# Fitting a minibinder to a cyanobacterial NfeD family protein

How can a small protein grip a surface where greasy side chains, charged groups and exposed backbone lie side by side? This site on an NfeD family protein from Cyanophyceae poses that problem: burying nonpolar surface is generally favorable, but polar groups stripped of water need new partners.

Target sequence: MDLFLPDRPEIFSTPTQGKVDQTITQNRPGRVECFGTCWAAQLYPTDCITAIFPGQLVKVIGRKGITLLVVPSNYRMDELEDLIESISICDRQDISC

Starting binder, 63 residues: SYIRRRMTVDGYRYDYWVDKNGDVVRAVQIDKNGKPHPIYDDPDYPITVDELIRNIRVIIALQ

Predicted structure:
């Protein structure tokens, strides 16, 4: 059942910081405080991340429907750029080219 | 009484109800078969109805 995760993500032009309120795993959405409220949040697939725990900071890189897509705040910048490009939505405001 | 409205976000349909003040008081996701899933009733879903409503308002404001 994938009612909460549409096929096409929307990628934000500038990642926003969020704070985890409920554990997020690769297999189960958690909670992130962002934009003045709390959201369901899912890790975008990365090979090295198994969980983000309450109190930890994340980068909110986009959304699928009403679920935020997040990576840990210490996610490497080169990996973040590759991840955003692999989502394959051209984001002219995020491109420093 | 409440007015039902419909929103499409990334191809997924949401029905929501608005009170006389314009506030959203209930929301459901409509699956591809037309069956409503009140997201707030899912025990594994990590947010409340109030949070869901606020999130929908934020999404609308960002568009």

All structures and binding outcomes here are computed, reflecting a model's assessment of the interface rather than measurement. Each candidate is made from and compared with the baseline, the best design so far.

## 1. What does Asp10→Asn + Glu51→Tyr do?

It is predicted to impair binding severely. In the baseline, the binder's loop residue Asp10 forms a salt bridge with target Arg63, despite the like charge of target Glu10 nearby, and its helix residue Glu51 pairs with target Arg31. Both replacements remove a charge, which may explain why the candidate finds no reliable pose.

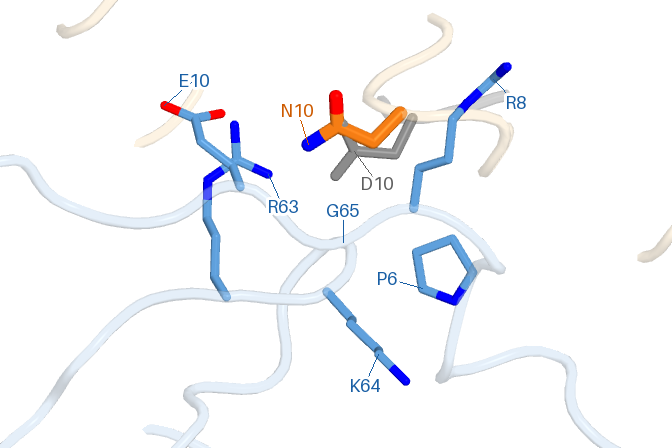
Asp10→Asn, overlaid on the baseline pose near target Glu10 and Arg63, with the old side chain gray, the new one orange and target residues blue. Only one of the repeated predictions is pictured each time, with dashes for its possible hydrogen bonds; the text follows the consensus of the predictions, so the two can differ.

## 2. How does Val9→Gln + Tyr45→Val fare?

The pair is predicted to be harmless, with no gain, so the baseline stays. On the binder's first strand, Val9 only grazes target Arg63, whereas Gln9 hydrogen-bonds to the backbone of target Lys64 and Ile66. Binder Val45 keeps the tyrosine's contact with target Ala40 and adds Pro29 and Gly30. The pose shifts and binder Asp10 loses its salt bridge, perhaps offsetting these gains.

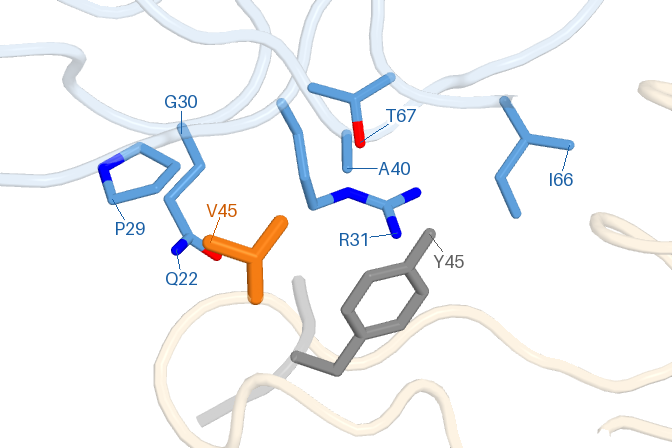
Tyr45→Val beside target Pro29, Gly30 and Ala40.

## 3. What follows from Asp10→Leu + Leu52→Gln?

Binding is predicted to suffer. Leucine cannot reproduce the salt bridge to target Arg63, and glutamine puts a polar amide where the binder's helix rests against target Ile66. With no dependable pose, either loss could be responsible.

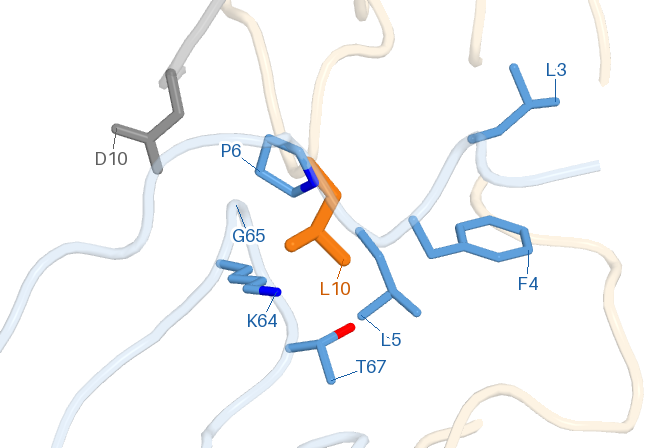
Asp10→Leu, overlaid on the baseline pose near target Leu5, Pro6 and Lys64.

## 4. What is the effect of Gln29→Trp + Ile59→Asp?

This candidate is predicted to be very harmful, and its placement is uncertain. Binder Gln29, on the third strand, has no lasting target contact, but helix residue Ile59 nestles against target Trp39, Arg63 and Ile66. Burying a carboxylate there is plausibly costly, even beside an arginine.

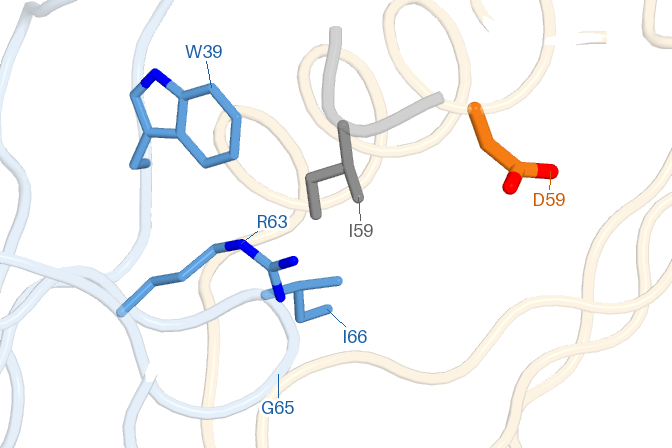
Ile59→Asp, overlaid on the baseline pose among target Trp39, Arg63 and Ile66.

## 5. What comes of Val58→Met + Ile59→Arg?

Predicted binding falls sharply, and no convincing pose emerges. Binder Val58 lies against target Phe35 and Trp39, continuing the nonpolar helix face that includes Ile59. Longer, flexible side chains, one bringing positive charge toward target Arg63, probably fit this patch poorly.

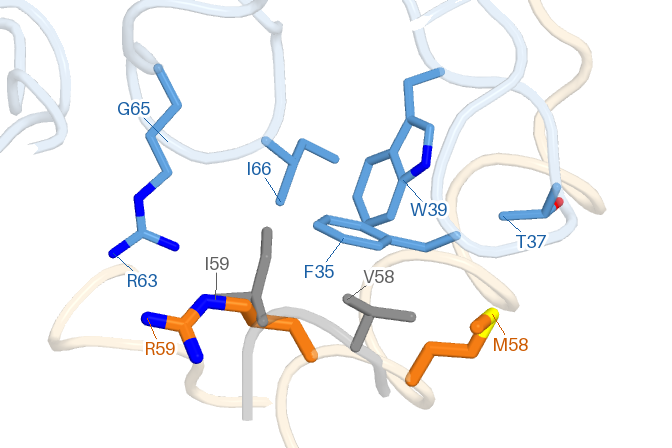
Val58→Met + Ile59→Arg with target Phe35, Trp39 and Arg63.

## 6. How does Asp10→Phe + Glu51→Leu compare?

It is predicted to impair binding greatly. Hydrophobic residues replace the acidic partners of target Arg63 and Arg31, and the binder has no trustworthy placement. As in the first candidate, both salt bridges go together, so their separate worth is unknown.

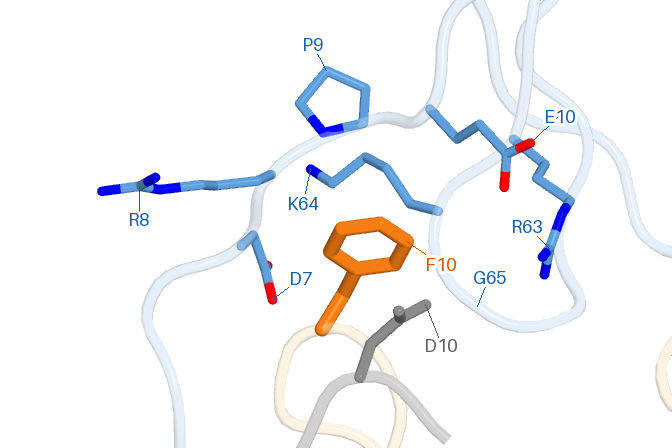
Asp10→Phe near target Glu10, Arg63 and Lys64.

## 7. What happens with Asn55→Gln + Ile59→Glu?

The prediction is a large loss of binding, without a settled pose. Binder Asn55 hydrogen-bonds to the backbone of target Cys38 and leans on Trp39. Glutamine's extra methylene may misplace the amide, while glutamate brings charge into the largely nonpolar surroundings of binder position 59.

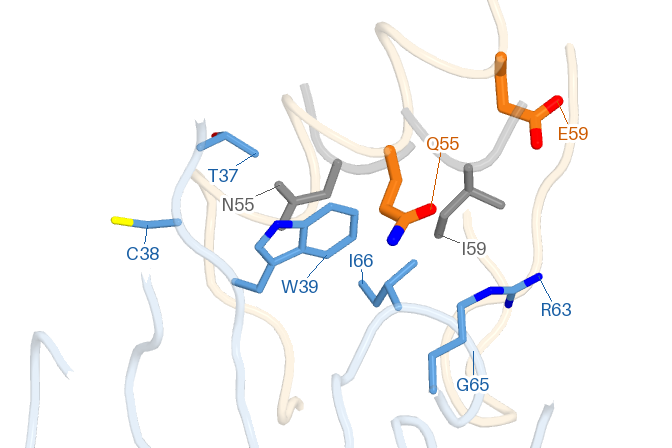
Asn55→Gln + Ile59→Glu, overlaid on the baseline pose by target Cys38, Trp39 and Ile66.

## 8. Where does Tyr12→Trp + Ile59→Asp lead?

These replacements are predicted to be very harmful, leaving no reliable pose. Binder Tyr12, on the second strand, only brushes target Asp7. Every candidate with a charge at binder position 59 fares badly, which implicates lost packing against target Trp39 and Ile66, although none changes that position alone.

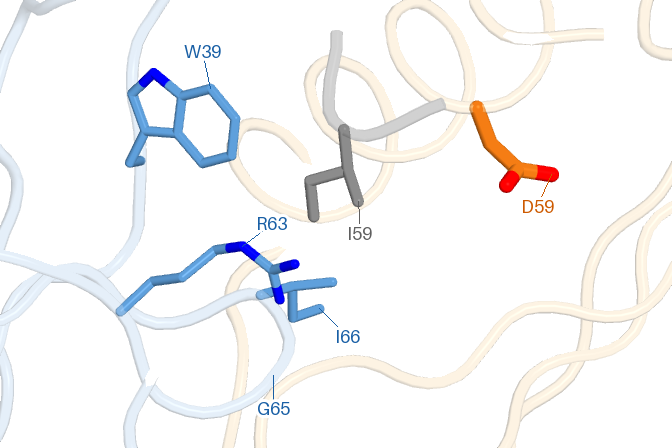
Ile59→Asp, superimposed on the baseline pose beside target Trp39, Gly65 and Ile66.

## 9. What does Asp42→Phe + Glu51→Lys bring?

It is predicted to impair binding. Binder Asp42, on the fourth strand, has no regular partner, while lysine reverses the charge facing target Arg31. Repulsion is conceivable, but the pose is too uncertain to single it out from the effect of the new phenylalanine.

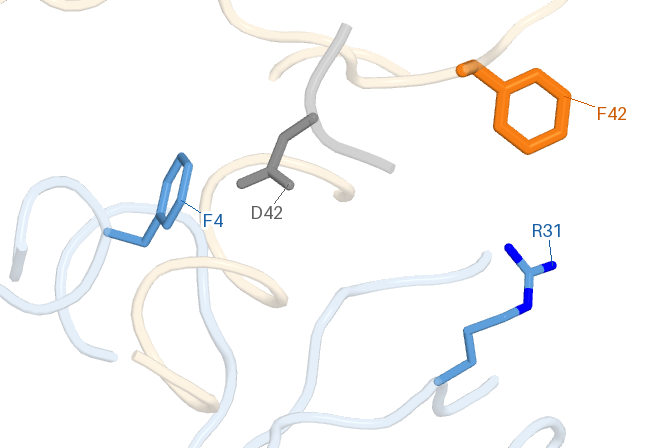
Asp42→Phe, overlaid on the baseline pose with target Phe4 and Arg31.

## 10. How does Val9→Thr + Ile59→Val turn out?

Predicted binding is essentially unchanged, and the baseline stays. Binder Thr9 meets target Leu5 and Gly65, while Val59 keeps target Trp39 and Ile66 and trades Arg63 for Leu5. The shifted binder gains backbone hydrogen bonds near the target's N-terminus but loses its Asp10 salt bridge. Position 59 appears to tolerate a smaller side chain that remains nonpolar.

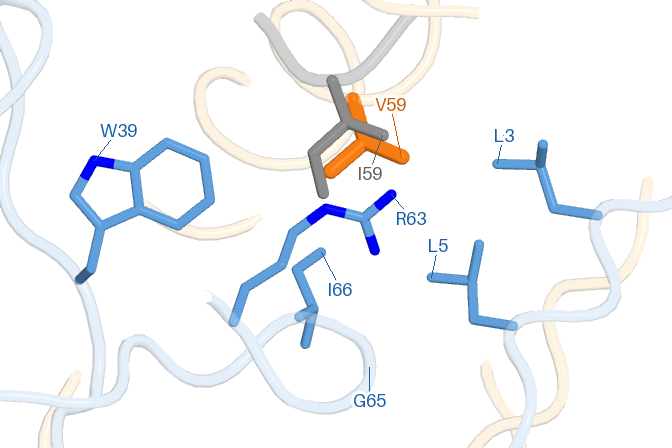
Ile59→Val among target Leu5, Trp39 and Ile66.

## 11. What results from Asp31→Tyr + Asp42→Met?

The pair is predicted to be severely harmful, with no credible pose. Neither of these binder strand residues touches the target consistently in the baseline, so the contacts do not explain the result.

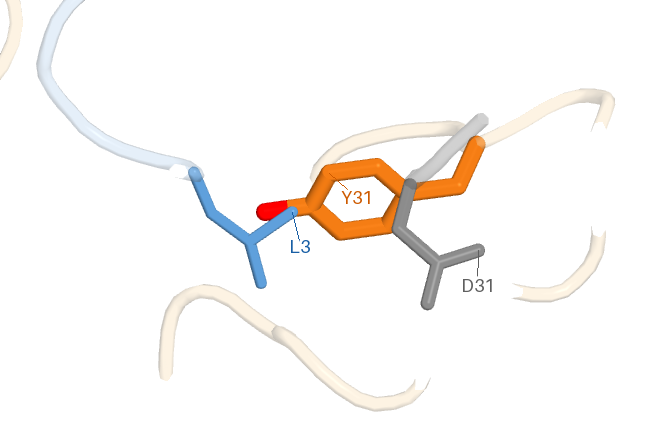
Asp31→Tyr, overlaid on the baseline pose near target Leu3.

## 12. What happens with Glu51→Arg + Leu52→Phe?

It is predicted to improve binding greatly and becomes the baseline. Binder position 51 gives up its salt bridge to target Arg31, and the arginine lies against target Cys38. Binder Phe52 meets target Ile66 as leucine does, but offers a broader, flat surface.

The pose shifts. Binder Ile39 now forms a backbone-to-backbone hydrogen bond with target Ile66, binder Tyr40 rests on that same residue, and binder Gln29 reaches target Phe4. Binder Tyr14 leaves target Ile66, and binder Asp10 leaves both target Arg63 and Glu10. The gain may come from this reseating, though neither replacement is tested alone.

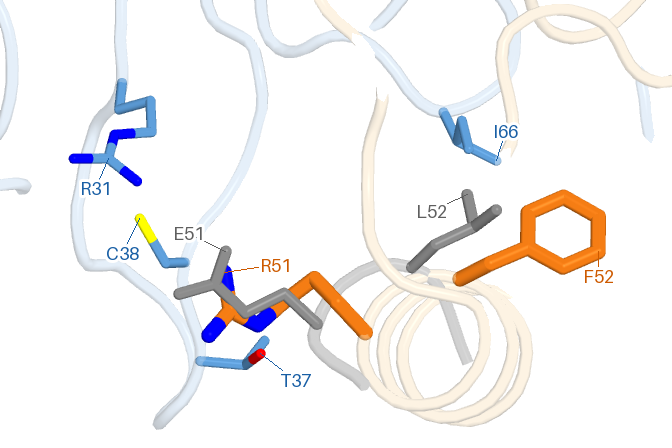
Glu51→Arg + Leu52→Phe with target Arg31, Cys38 and Ile66.

## 13. How does Tyr45→Ser + Ile60→Leu fare?

This candidate is predicted to be harmless but no better, and is not kept. Binder Tyr45 hydrogen-bonds to the backbone of target Gly30 and covers Gly30, Arg31 and Ala40, whereas the small serine holds no persistent contact. On the helix, binder Leu60 settles against target Leu3, which isoleucine only skims, and binder Pro38 gains target Pro6. These additions may balance the loss.

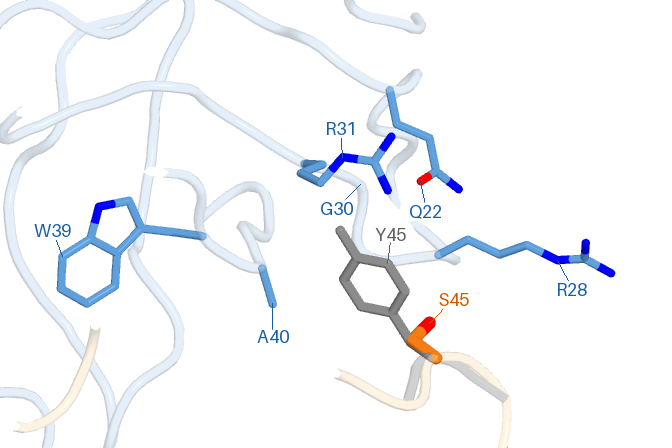
Tyr45→Ser near target Gly30, Arg31 and Ala40.

## 14. What does Asp44→Gln + Asn55→Leu do?

Binding is predicted to be greatly impaired, and the binder adopts a different pose. Its loop residue Asp44 has only a marginal contact with target Arg28 to lose. Binder Asn55, however, hydrogen-bonds to target Thr37 and the Cys38 backbone. Leucine's side chain cannot make those bonds and merely grazes target Trp39, Arg63 and Gly65, making the missing amide the likelier cause.

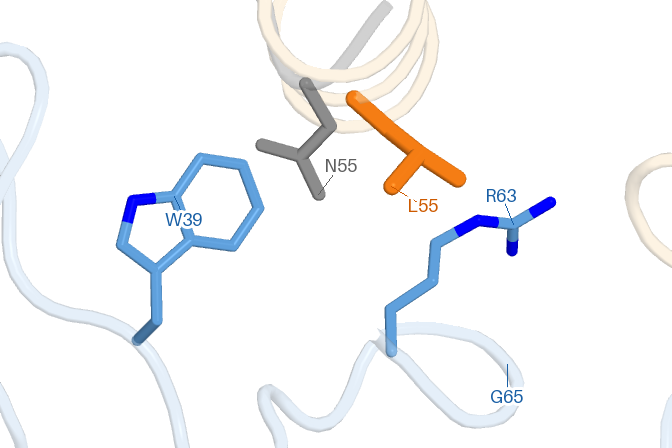
Asn55→Leu near target Trp39, Arg63 and Gly65, with the old binder overlaid on the new pose.

## 15. What comes of Tyr45→Leu + Arg51→Glu?

The pair is predicted to be helpful, and both replacements enter the baseline. Binder Leu45 lacks the tyrosine's hydrogen bond but covers target Pro29 as well as Gly30, Arg31 and Ala40. Binder Glu51 restores the salt bridge to target Arg31. Target Thr37 switches its hydrogen bond from binder Asn55 to Arg54, and binder Ile59 gains target Leu3.

Arginine at binder position 51 thus appears dispensable, which suggests that Phe52 matters in the earlier gain. The present gain could come from the loop packing, the charge pairing or both.

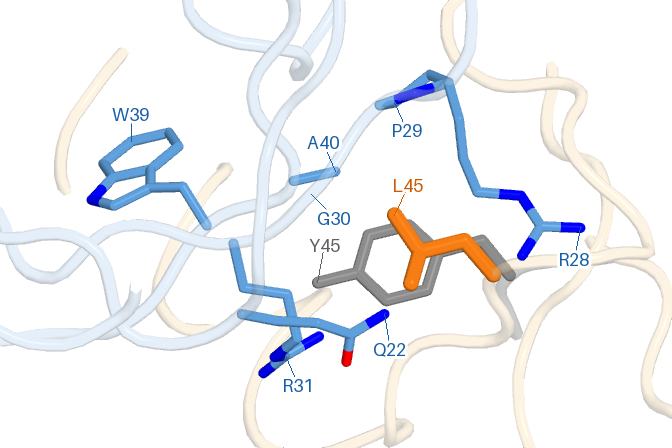
Tyr45→Leu beside target Pro29, Gly30, Arg31 and Ala40.

## 16. What follows from Leu45→Tyr + Ile56→Gly?

It is predicted to impair binding, so the baseline stays. Binder Tyr45 keeps the leucine's partners and adds hydrogen bonds to target Gln22 and the Gly30 backbone. Binder position 56 makes only glancing contact, with target Ile66 before and Leu3 after. Packing is lost between binder Tyr40 and target Ala40, and between binder Arg54 and target Thr37. Glycine may loosen the helix, outweighing the added bonds.

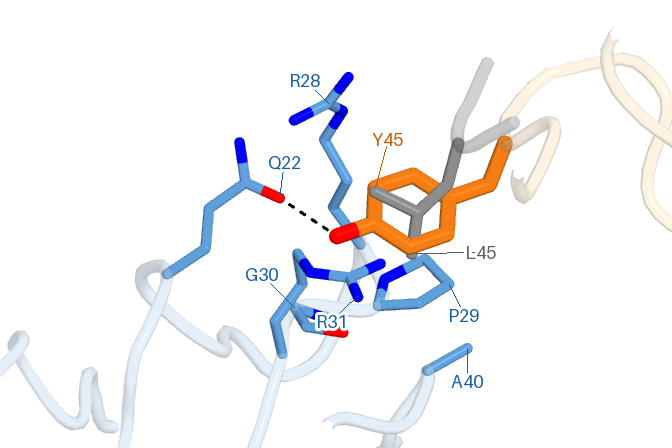
Leu45→Tyr with target Gln22, Pro29 and Gly30.

## What the target wants from a binder

The best design overall is candidate 15, which differs from the start by Tyr45→Leu + Leu52→Phe and is predicted to bind far better.

Final sequence: SYIRRRMTVDGYRYDYWVDKNGDVVRAVQIDKNGKPHPIYDDPDLPITVDEFIRNIRVIIALQ

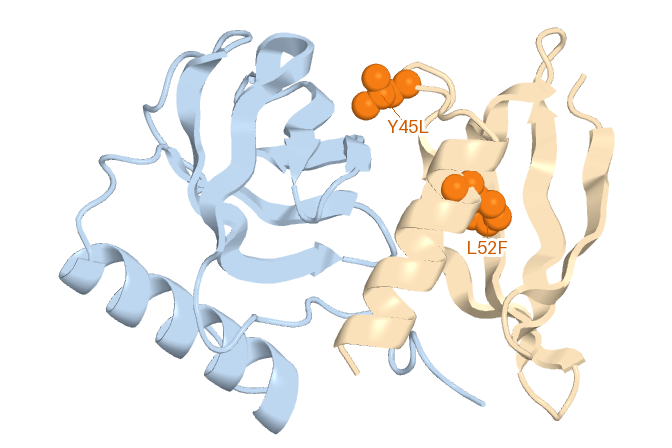
The whole final complex, with the target pale blue, the binder pale orange and side chains that differ from the start as orange spheres.

The predictions favor a nonpolar helix face on the binder: Phe52 against target Ile66, Val58 and Leu62 against target Phe35, and a branched hydrophobic residue at position 59 against target Trp39 and Ile66. They also favor well-matched polar groups along that helix, with binder Asn55 bonding to the target's Cys38 backbone, Arg54 to target Thr37, and Glu51 pairing with target Arg31, although that salt bridge is not essential.

Beyond the helix, binder Ile39 pairs backbones with target Ile66, while binder Tyr12, Tyr14 and Gln29 hold the target's N-terminal segment around Leu3 and Phe4. Leucine suits binder position 45, over target Pro29 to Arg31, though this loop position tolerates variety.

Judging from paired replacements, the predictions disfavor charge at binder position 59, leucine or glutamine at 55, glutamine at 52 and glycine at 56. They also caution against making binder Asp31 and Asp42 hydrophobic together, since residues with little target contact are not necessarily free to change.